# A helical minibinder against a haem-NO-binding protein

The target is a haem-NO-binding protein from Rhodobacterales, and the binder has 77 residues.

Target sequence: MHGLINRSIQCFLRDTYGAAIWAATAREAGLGFDSFETMLTYDATLTDAVIDAAARLLNRSRDSVLEDLGTYLVSHRNAQAVRRLLRFGGVTYADFLHSLEDLPGRARLALPDIDLPVFEVVDHSPTEFALICRSPLAGIGHVLVGLLRAMADDYGVLSLVEHRGLCEGGEVVAIILAETAFSEGRRFDLARSAVAVG

Starting design: SDEEEDDELQIQYLKIRIEDYKWLLRRAREERDEGGDEEDERIIRLAEREIEYLERRLEFYERRKREREERRRRRRR

The two are predicted to dock like this:
């Protein structure tokens, strides 16, 4: 696992739950050190150990902690580089969803060895999508749920996001677009029938 | 502080987002009551789940704000 990914998880835990929770997590996971270094590569079992330890200490499910990580990557001031990379992917939320297939390639221009998920986007309708993601991190779909929720805030749309479990291709996340912009008309059925708008 | 400003921004955003999803939930329930189907029930459940997560997130930041205010009160004593 790339040290930058582990460092991002460390920063997430510290910034969301506090320095004391991070320190306890590092001890519970048996790291033997108190900070990940961005230039190193770590065994992927350390990443799982950190997340599982945090979940235990917080008395929360692993899945809910991973959702918070996804939200953090978009909404927190310390993660604005990630948000900017994601936002560059499209003018609309639907364009952003489609841009995720190219995201690993775009990110590798800056960080050639980064372990990013592989994404496939499936359009069921103009307002319904499935995002299939594959990663060495089990539960990556829950990170995506939190990320997609926070990106909907950034685009000014109402989205309904659901982890649908595993398929042959990876973890599946379903997305329904219910509303396009808050300053416009607020017809729920407009999102379902607003295919021509956009 | 920067953390205090960030927490205030999160509280503001979460409140707005909660109201947006509550509006969506009301609309979905109206659609169901007018003879809706399984899709309306799915939308209701997903919207309720969104509101639950947003309310939990809001409580986290509001608790941190309350704890900072309590520490300030104790230091003045």
């Amino acid at each position: 696992m790339h040290g930058l990914i582990n460092r991002s998880i460390q920063c997430f835990l510290r910034d969301t739950y506090g320095a004391a929770i991070w320190a306890a997590t590092a001890r519970e996971a048996g790291l033997g050190f108190d900070s990940f270094e961005t230039m190193l590569t770590y065994d992927a079992t350390l990443t799982d150990a950190v997340i599982d330890a945090a979940a235990r200490l917080l008395n929360r499910s692993r899945d809910s902690v991973l959702e918070d990580l996804g939200t953090y990557l978009v909404s927190h001031r310390n993660a604005q580089a990630v948000r900017r990379l994601l936002r560059f992917g499209g003018v609309t939320y639907a364009d952003f969803l489609h841009s995720l297939e190219d995201l690993p390639g775009r990110a590798r221009l800056a960080l050639p060895d980064i372990d990013l998920p592989v994404f496939e986007v499936v359009d069921h309708s103009p307002t319904e999508f499935a995002l299939i993601c594959r990663s060495p991190l089990a539960g990556i779909g829950h990170v995506l749920v939190g990320l997609l929720r926070a990106m909907a805030d950034d685009y000014g749309v109402l989205s309904l996001v659901e982890h649908r479990g595993l398929c042959e291709g990876g973890e599946v996340v379903a997305i329904i677009l219910a509303e396009t912009a808050f300053s416009e008309g607020r017809r729920f059925d407009l999102a379902r029938s607003a295919v021509a708008v956009g | 502080s920067d953390e205090e400003e960030d927490d205030e921004l999160q509280i503001q955003y979460l409140k707005i987002r909660i109201e947006d999803y509550k509006w969506l939930l009301r609309r979905a329930r109206e659609e169901r009551d007018e003879g809706g189907d399984e899709e309306d029930e799915r939308i209701i459940r997903l919207a309720e789940r969104e509101i639950e997560y947003l309310e939990r997130r809001l409580e986290f930041y509001e608790r941190r704000k309350r704890e900072r205010e309590e520490r300030r009160r104790r230091r003045r004593r």

The design lays two helices against the target. On helix 1, Arg17 forms a salt bridge with target Asp153, Tyr21 rests on target Leu158 and Leu160, and Leu24 meets target Leu160 and Ala178. On helix 2, Ile43 and Leu46 also cover Leu160, while Arg42 and Arg49 pair with target Glu162, and Glu50 with target Arg149.

All structures and binding changes described here come from computation, and none has been checked by experiment. Each variant is made from and compared with the working design, the best one so far. Edits always refer to binder residues.

## 1. p.Tyr21Arg

Tyr21, on helix 1, lies against target Leu158 and Leu160 and hydrogen-bonds to the backbone of Ser159. With arginine here, predicted affinity is far lower, and the edit is dropped. No reliable complex emerges. A flexible, charged side chain is probably a poor substitute for a ring that covers leucines while positioning a hydroxyl.

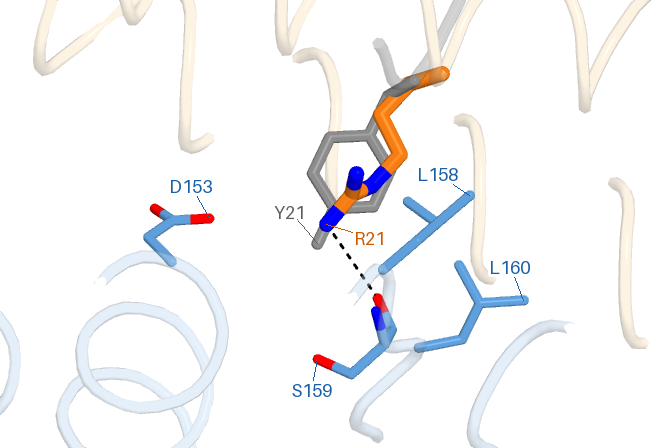
Close-up of p.Tyr21Arg with target Asp153, Leu158, Ser159 and Leu160, showing the old side chain in gray, the new one in orange and target residues in blue. Only one of the repeated predictions is pictured each time, with dashes for its possible hydrogen bonds; some don't hold up in repeat predictions, and the text doesn't count them.

## 2. p.Leu9Ala

Leu9, early in helix 1, has no persistent contact with the target. Predicted binding is essentially unchanged, so leucine stays. Alanine makes no lasting contact either, suggesting that the position contributes little. Elsewhere, binder Arg49 comes near the like-charged target Arg149.

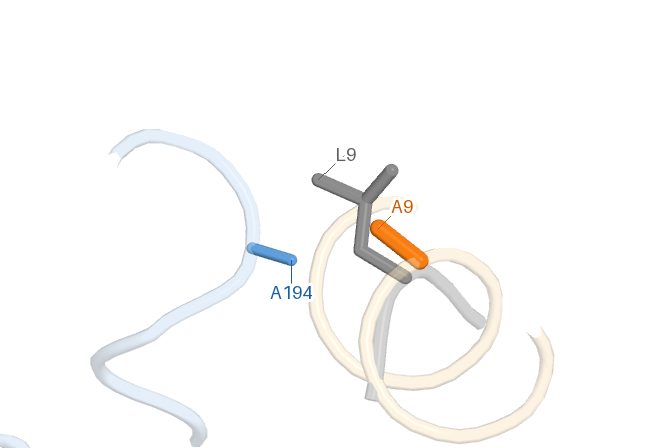
p.Leu9Ala with target Ala194, the old binder superimposed on the new pose.

## 3. p.Leu46Lys/p.Arg56Tyr

On helix 2, Leu46 sits against target Leu160 and Glu162, while Arg56 has no regular partner. The pair is expected to hurt binding badly and is discarded. The model cannot place the binder with confidence. Putting a charge against Leu160 is a plausible cause, although the tyrosine may contribute.

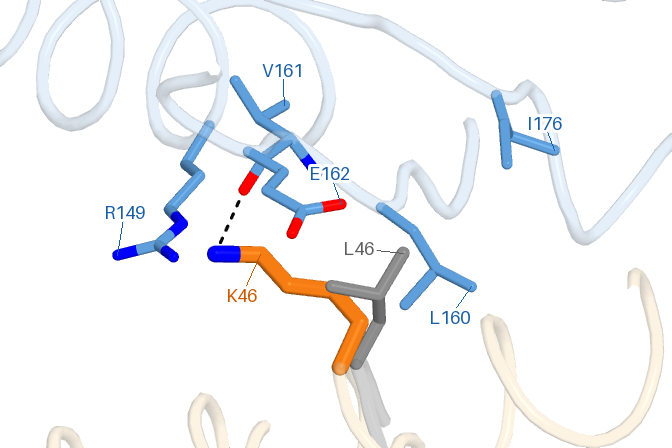
p.Leu46Lys with target Arg149, Leu160, Val161, Glu162 and Ile176.

## 4. p.Leu14Thr

Leu14, on helix 1, makes no sustained contact with the target. Threonine is predicted to improve binding and enters the working design. It has no steady partner either, so the contacts do not explain the gain.

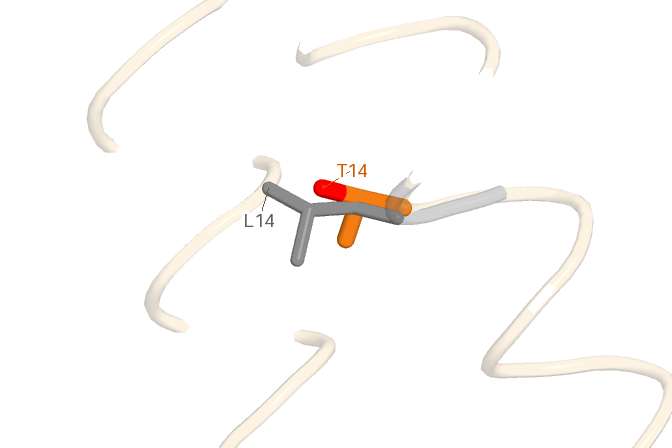
p.Leu14Thr, with the old binder superimposed on the new pose and no target residue near enough to draw.

## 5. p.Leu9Ala

In the updated working design, Leu9 grazes target Phe188, Ala194 and Val195. Shortening it leaves predicted affinity about level, and the edit is not kept. Alanine loses those glancing contacts, which apparently count for little.

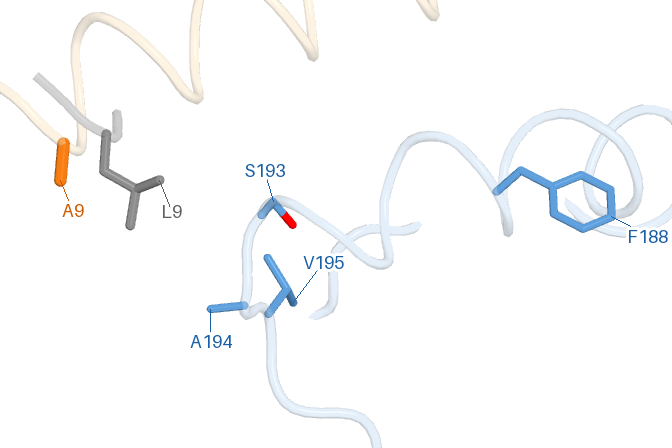
p.Leu9Ala with target Phe188, Ser193, Ala194 and Val195.

## 6. p.Tyr21Trp/p.Leu46Ile

Tyr21 covers target Leu158 and Leu160 and bonds to the Ser159 backbone, while Leu46 meets Leu160 and Glu162 from the other helix. By the model, this variant is much less likely to bind, and it is set aside. No dependable pose is found. Both replacements are hydrophobic, but tryptophan is bulkier and lacks the hydroxyl, and isoleucine branches nearer the backbone. Shape seems to matter around Leu160, though either edit could be responsible.

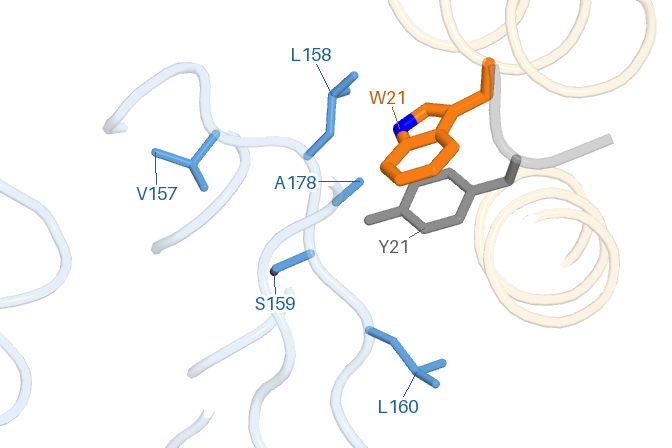
p.Tyr21Trp with target Val157, Leu158, Ser159, Leu160 and Ala178.

## 7. p.Glu50Thr

Glu50, on helix 2, forms a salt bridge with target Arg149 but also lies near the negative Asp153. Predicted affinity is higher with threonine, which is carried forward. Thr50 only brushes target Arg149, Ser159 and Leu160, and binder Arg17 gains a hydrogen bond to the backbone of target Ala152. Relief of the repulsion from Asp153, together with that new bond, may outweigh the lost salt bridge.

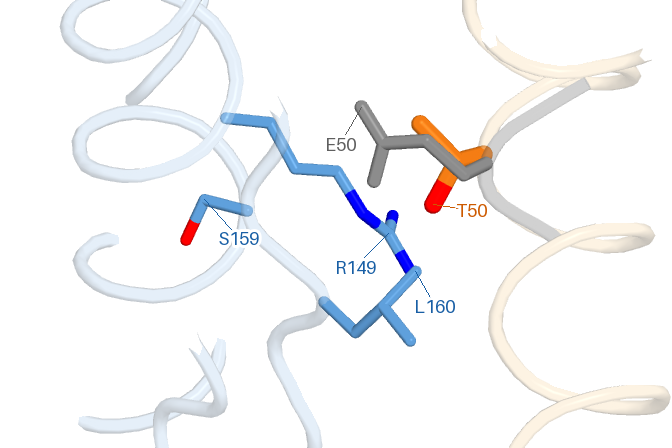
p.Glu50Thr with target Arg149, Ser159 and Leu160.

## 8. p.Ile43Leu/p.Arg49Glu

On helix 2, Ile43 rests on target Leu160, and Arg49 now only skims target Arg149 and Glu162. Together the edits are expected to help, and both join the working design. Leu43 lightly touches Leu160 and Ile176, Glu49 forms a salt bridge with Arg149, and binder Arg45 picks up one with Glu162. Better charge matching is a likely reason, with an acid again serving Arg149 from a different position. Neither edit is tested alone, so the credit cannot be divided.

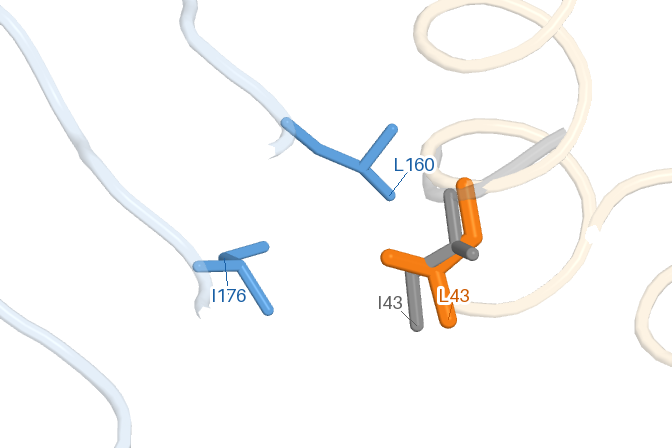
p.Ile43Leu with target Leu160 and Ile176.

## 9. p.Glu39Arg

Glu39, near the start of helix 2, sits close to the like-charged target Glu128. Reversing its charge makes no appreciable difference to predicted binding, so glutamate remains. Arg39 does form a salt bridge with Glu128, and binder Leu43 settles against target Ile176. An ion pair at the rim may gain little over contact with water.

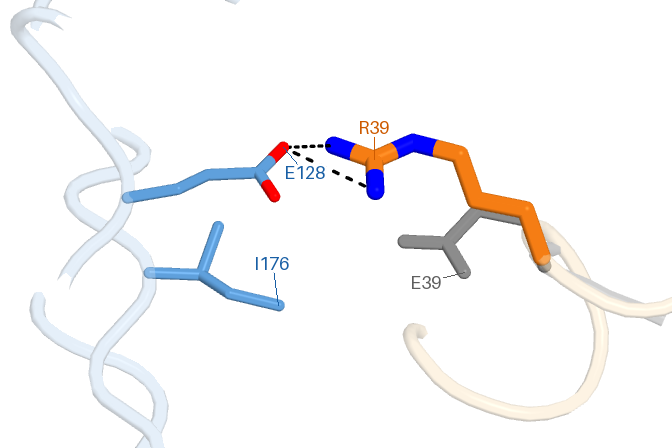
p.Glu39Arg with target Glu128 and Ile176.

## 10. p.Tyr53Asp/p.Arg57Gln

Further along helix 2, Tyr53 lies against target Thr71 and Arg149 and hydrogen-bonds to Asp153. Arg57 also meets Thr71 and bonds to target Ser75. The edits are predicted to impair binding severely and are not retained. The binder adopts a different pose, in which neither new residue keeps hold of the target. Shorter side chains probably cannot span these gaps, and aspartate would bring negative charge toward Asp153.

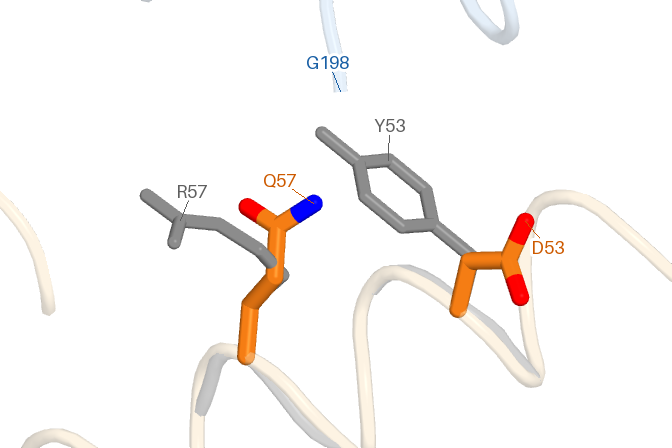
p.Tyr53Asp/p.Arg57Gln with target Gly198, the old binder superimposed on the new pose.

## 11. p.Asp20Asn/p.Tyr53Phe

Asp20, on helix 1, leans on target Leu158, while Tyr53 contacts target Thr71 and Arg149 and bonds to Asp153. Predicted affinity falls steeply, and the working design stands. The model reaches no trustworthy arrangement. Phenylalanine keeps the ring but cannot make the hydrogen bond, which suggests a role for the hydroxyl. The loss of charge at position 20 could matter as well.

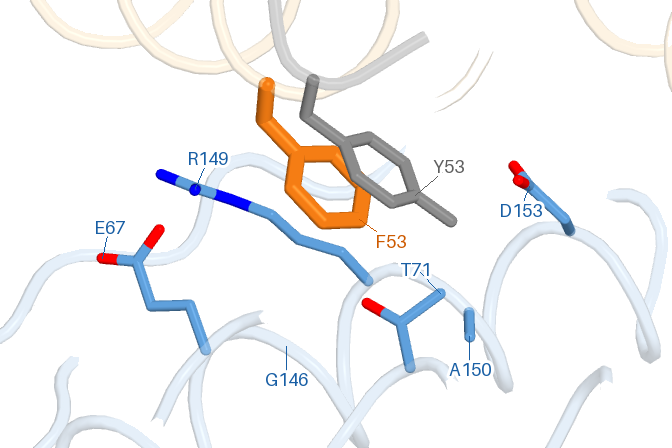
p.Tyr53Phe with target Glu67, Thr71, Gly146, Arg149, Ala150 and Asp153.

## 12. p.Arg45Phe/p.Leu46Asn

Arg45 forms a salt bridge with target Glu162, and its neighbour Leu46 covers Leu160 and Glu162. This variant is far less likely to bind, by the model, and is abandoned. Phe45 scarcely reaches Glu162, Asn46 contacts only Leu160, and binder Arg42 loses its own salt bridge with Glu162. The likely cost is twofold: the target acid loses its positive partners, and a polar amide sits against a leucine.

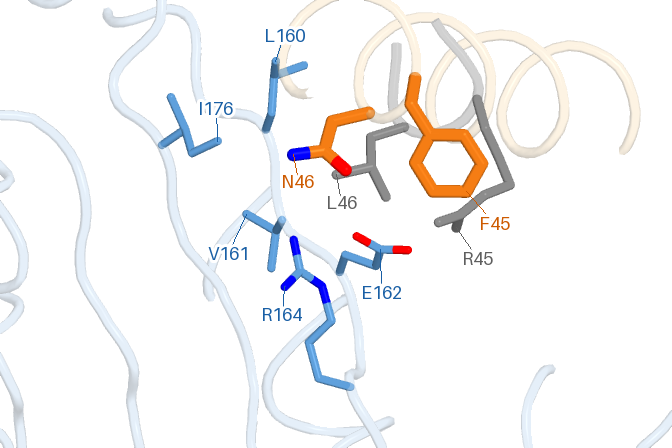
p.Arg45Phe/p.Leu46Asn with target Leu160, Val161, Glu162, Arg164 and Ile176.

## 13. p.Gln10Ala

Gln10, on helix 1, has no lasting target partner. Alanine is expected neither to help nor to hurt, and is not adopted. It too stays clear of the target, consistent with a position outside the interface.

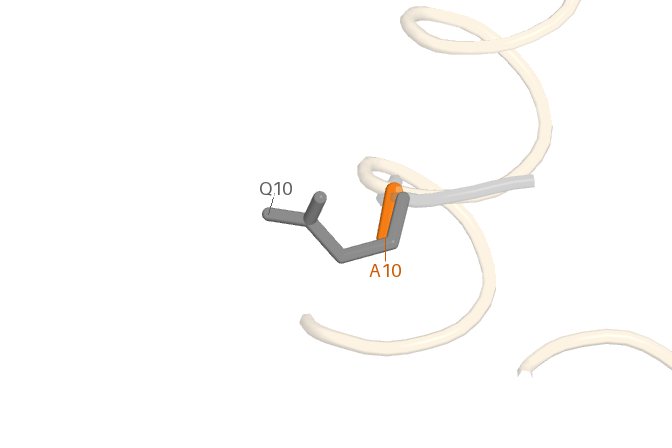
p.Gln10Ala, with no target residue within drawing distance.

## 14. p.Asp6Glu

Asp6, near the beginning of helix 1, makes no consistent target contact. Predicted affinity holds about steady, and aspartate is retained. The longer glutamate reaches target Arg77 and forms a salt bridge, but pairing with a loop residue at the periphery probably brings little net energy.

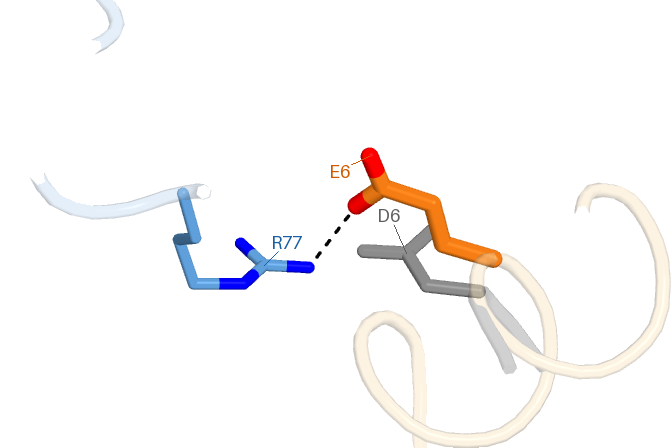
p.Asp6Glu with target Arg77.

## 15. p.Leu9Ala

In the current working design, Leu9 has no stable contact with the target. The predicted effect of alanine is again negligible, and leucine stays. Ala9 just grazes target Ala194. Similar results in three backgrounds suggest that binding does not depend on this leucine.

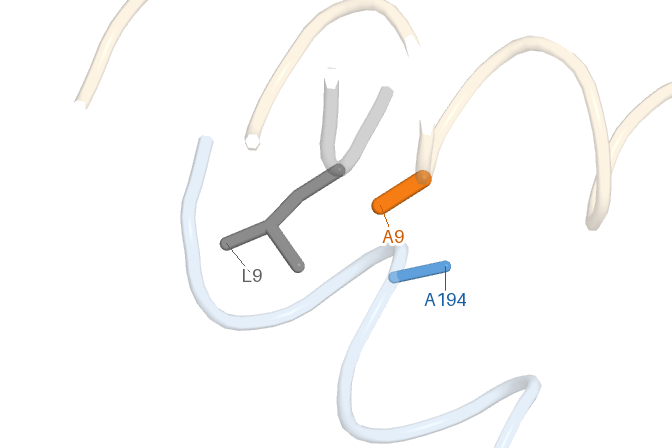
p.Leu9Ala with target Ala194.

## 16. p.Tyr21Ile/p.Arg56Glu

Tyr21 still covers target Leu158 and Leu160 and bonds to the Ser159 backbone. Arg56 now forms a salt bridge with target Asp68, though it also lies near target Arg60. The combination is predicted to impair binding greatly and is rejected. No credible pose results. Isoleucine lacks tyrosine's reach and hydroxyl, and glutamate could repel Asp68. The effects cannot be separated, but every variant replacing Tyr21 has lost a well-defined complex.

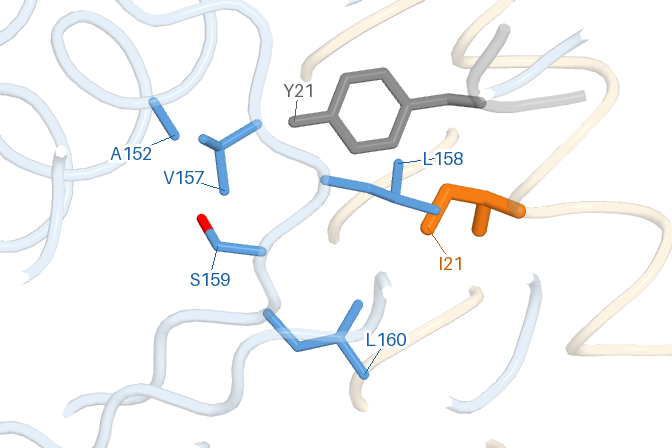
p.Tyr21Ile with target Ala152, Val157, Leu158, Ser159 and Leu160.

## 17. p.Glu3Met

Glu3, at the tip of helix 1, lies along target Arg77 and forms a salt bridge with it. With methionine, predicted binding is much the same, and the edit is not taken up. Met3 keeps the contact without the charge pairing, the pose shifts, and binder Ile16 meets target Phe188. Either the bridge is worth little or the new packing compensates.

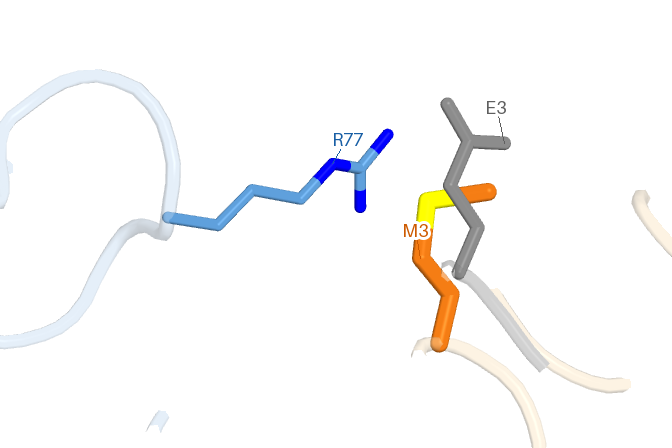
p.Glu3Met with target Arg77.

## 18. p.Leu54Asn/p.Arg57Tyr

On helix 2, Leu54 lightly touches target Asp153, while Arg57 rests on target Thr71 and hydrogen-bonds to Ser75. These edits are expected to hurt considerably and are left out. Asn54 still skims Asp153, and Tyr57 keeps Thr71 but loses Ser75. The pose shifts, and although binder Tyr53 gains a bond to Thr71, binder Tyr13 loses its packing and backbone bond with Asp153, and Arg17 its bond to Ala152. Changes on helix 2 thus appear to loosen the hold of helix 1, with neither edit singled out.

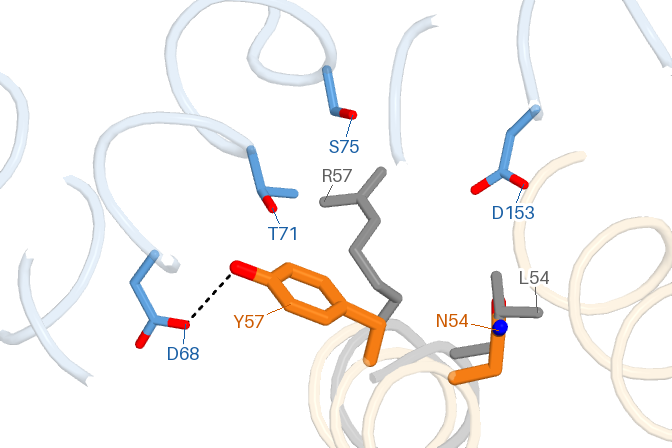
p.Leu54Asn/p.Arg57Tyr with target Asp68, Thr71, Ser75 and Asp153.

## What the target asks of a binder

The best design is variant 8, which carries p.Leu14Thr/p.Ile43Leu/p.Arg49Glu/p.Glu50Thr. Its predicted affinity is far higher than that of the starting design, and its interface is modelled with confidence.

Final design: SDEEEDDELQIQYTKIRIEDYKWLLRRAREERDEGGDEEDERLIRLAEETIEYLERRLEFYERRKREREERRRRRRR

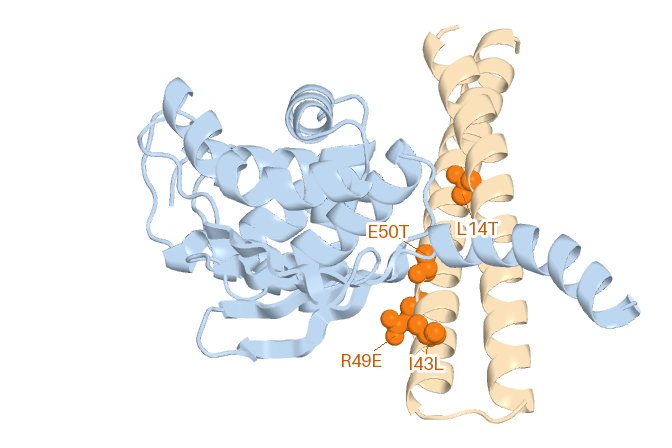
The whole final complex, with the target in pale blue, the binder in pale orange and side chains that differ from the start as orange spheres.

The predictions favor a close hydrophobic fit over target Leu158 and Leu160, supplied by binder Tyr21, Leu24 and Leu46, with Tyr21 also bonding to the Ser159 backbone. The case for Tyr21 includes an edit tested alone, whereas that for Leu46 rests on paired edits. Beside them, binder Asp20 meets target Leu158, and Trp23 covers target Ala181 and Phe182.

Around this core, the favored design matches each target charge. Asp153 receives hydrogen bonds and a salt bridge from binder Tyr13, Arg17 and Tyr53, and Glu162 pairs with binder Arg42 and Arg45. Target Arg149 is served by an acid at position 49, with a small, neutral threonine at 50. Binder Arg56 and Arg57 extend the interface to target Asp68, Thr71 and Ser75. Threonine is also preferred to leucine at 14, for reasons the contacts do not reveal.

The predictions argue against charged, polar or reshaped side chains at 21 and 46, an acid at 50 near Asp153, and combinations that strip the polar groups from 45, 53 or 57. The edits tried at 3, 6, 9, 10 and 39 barely change predicted binding, even when they add a salt bridge.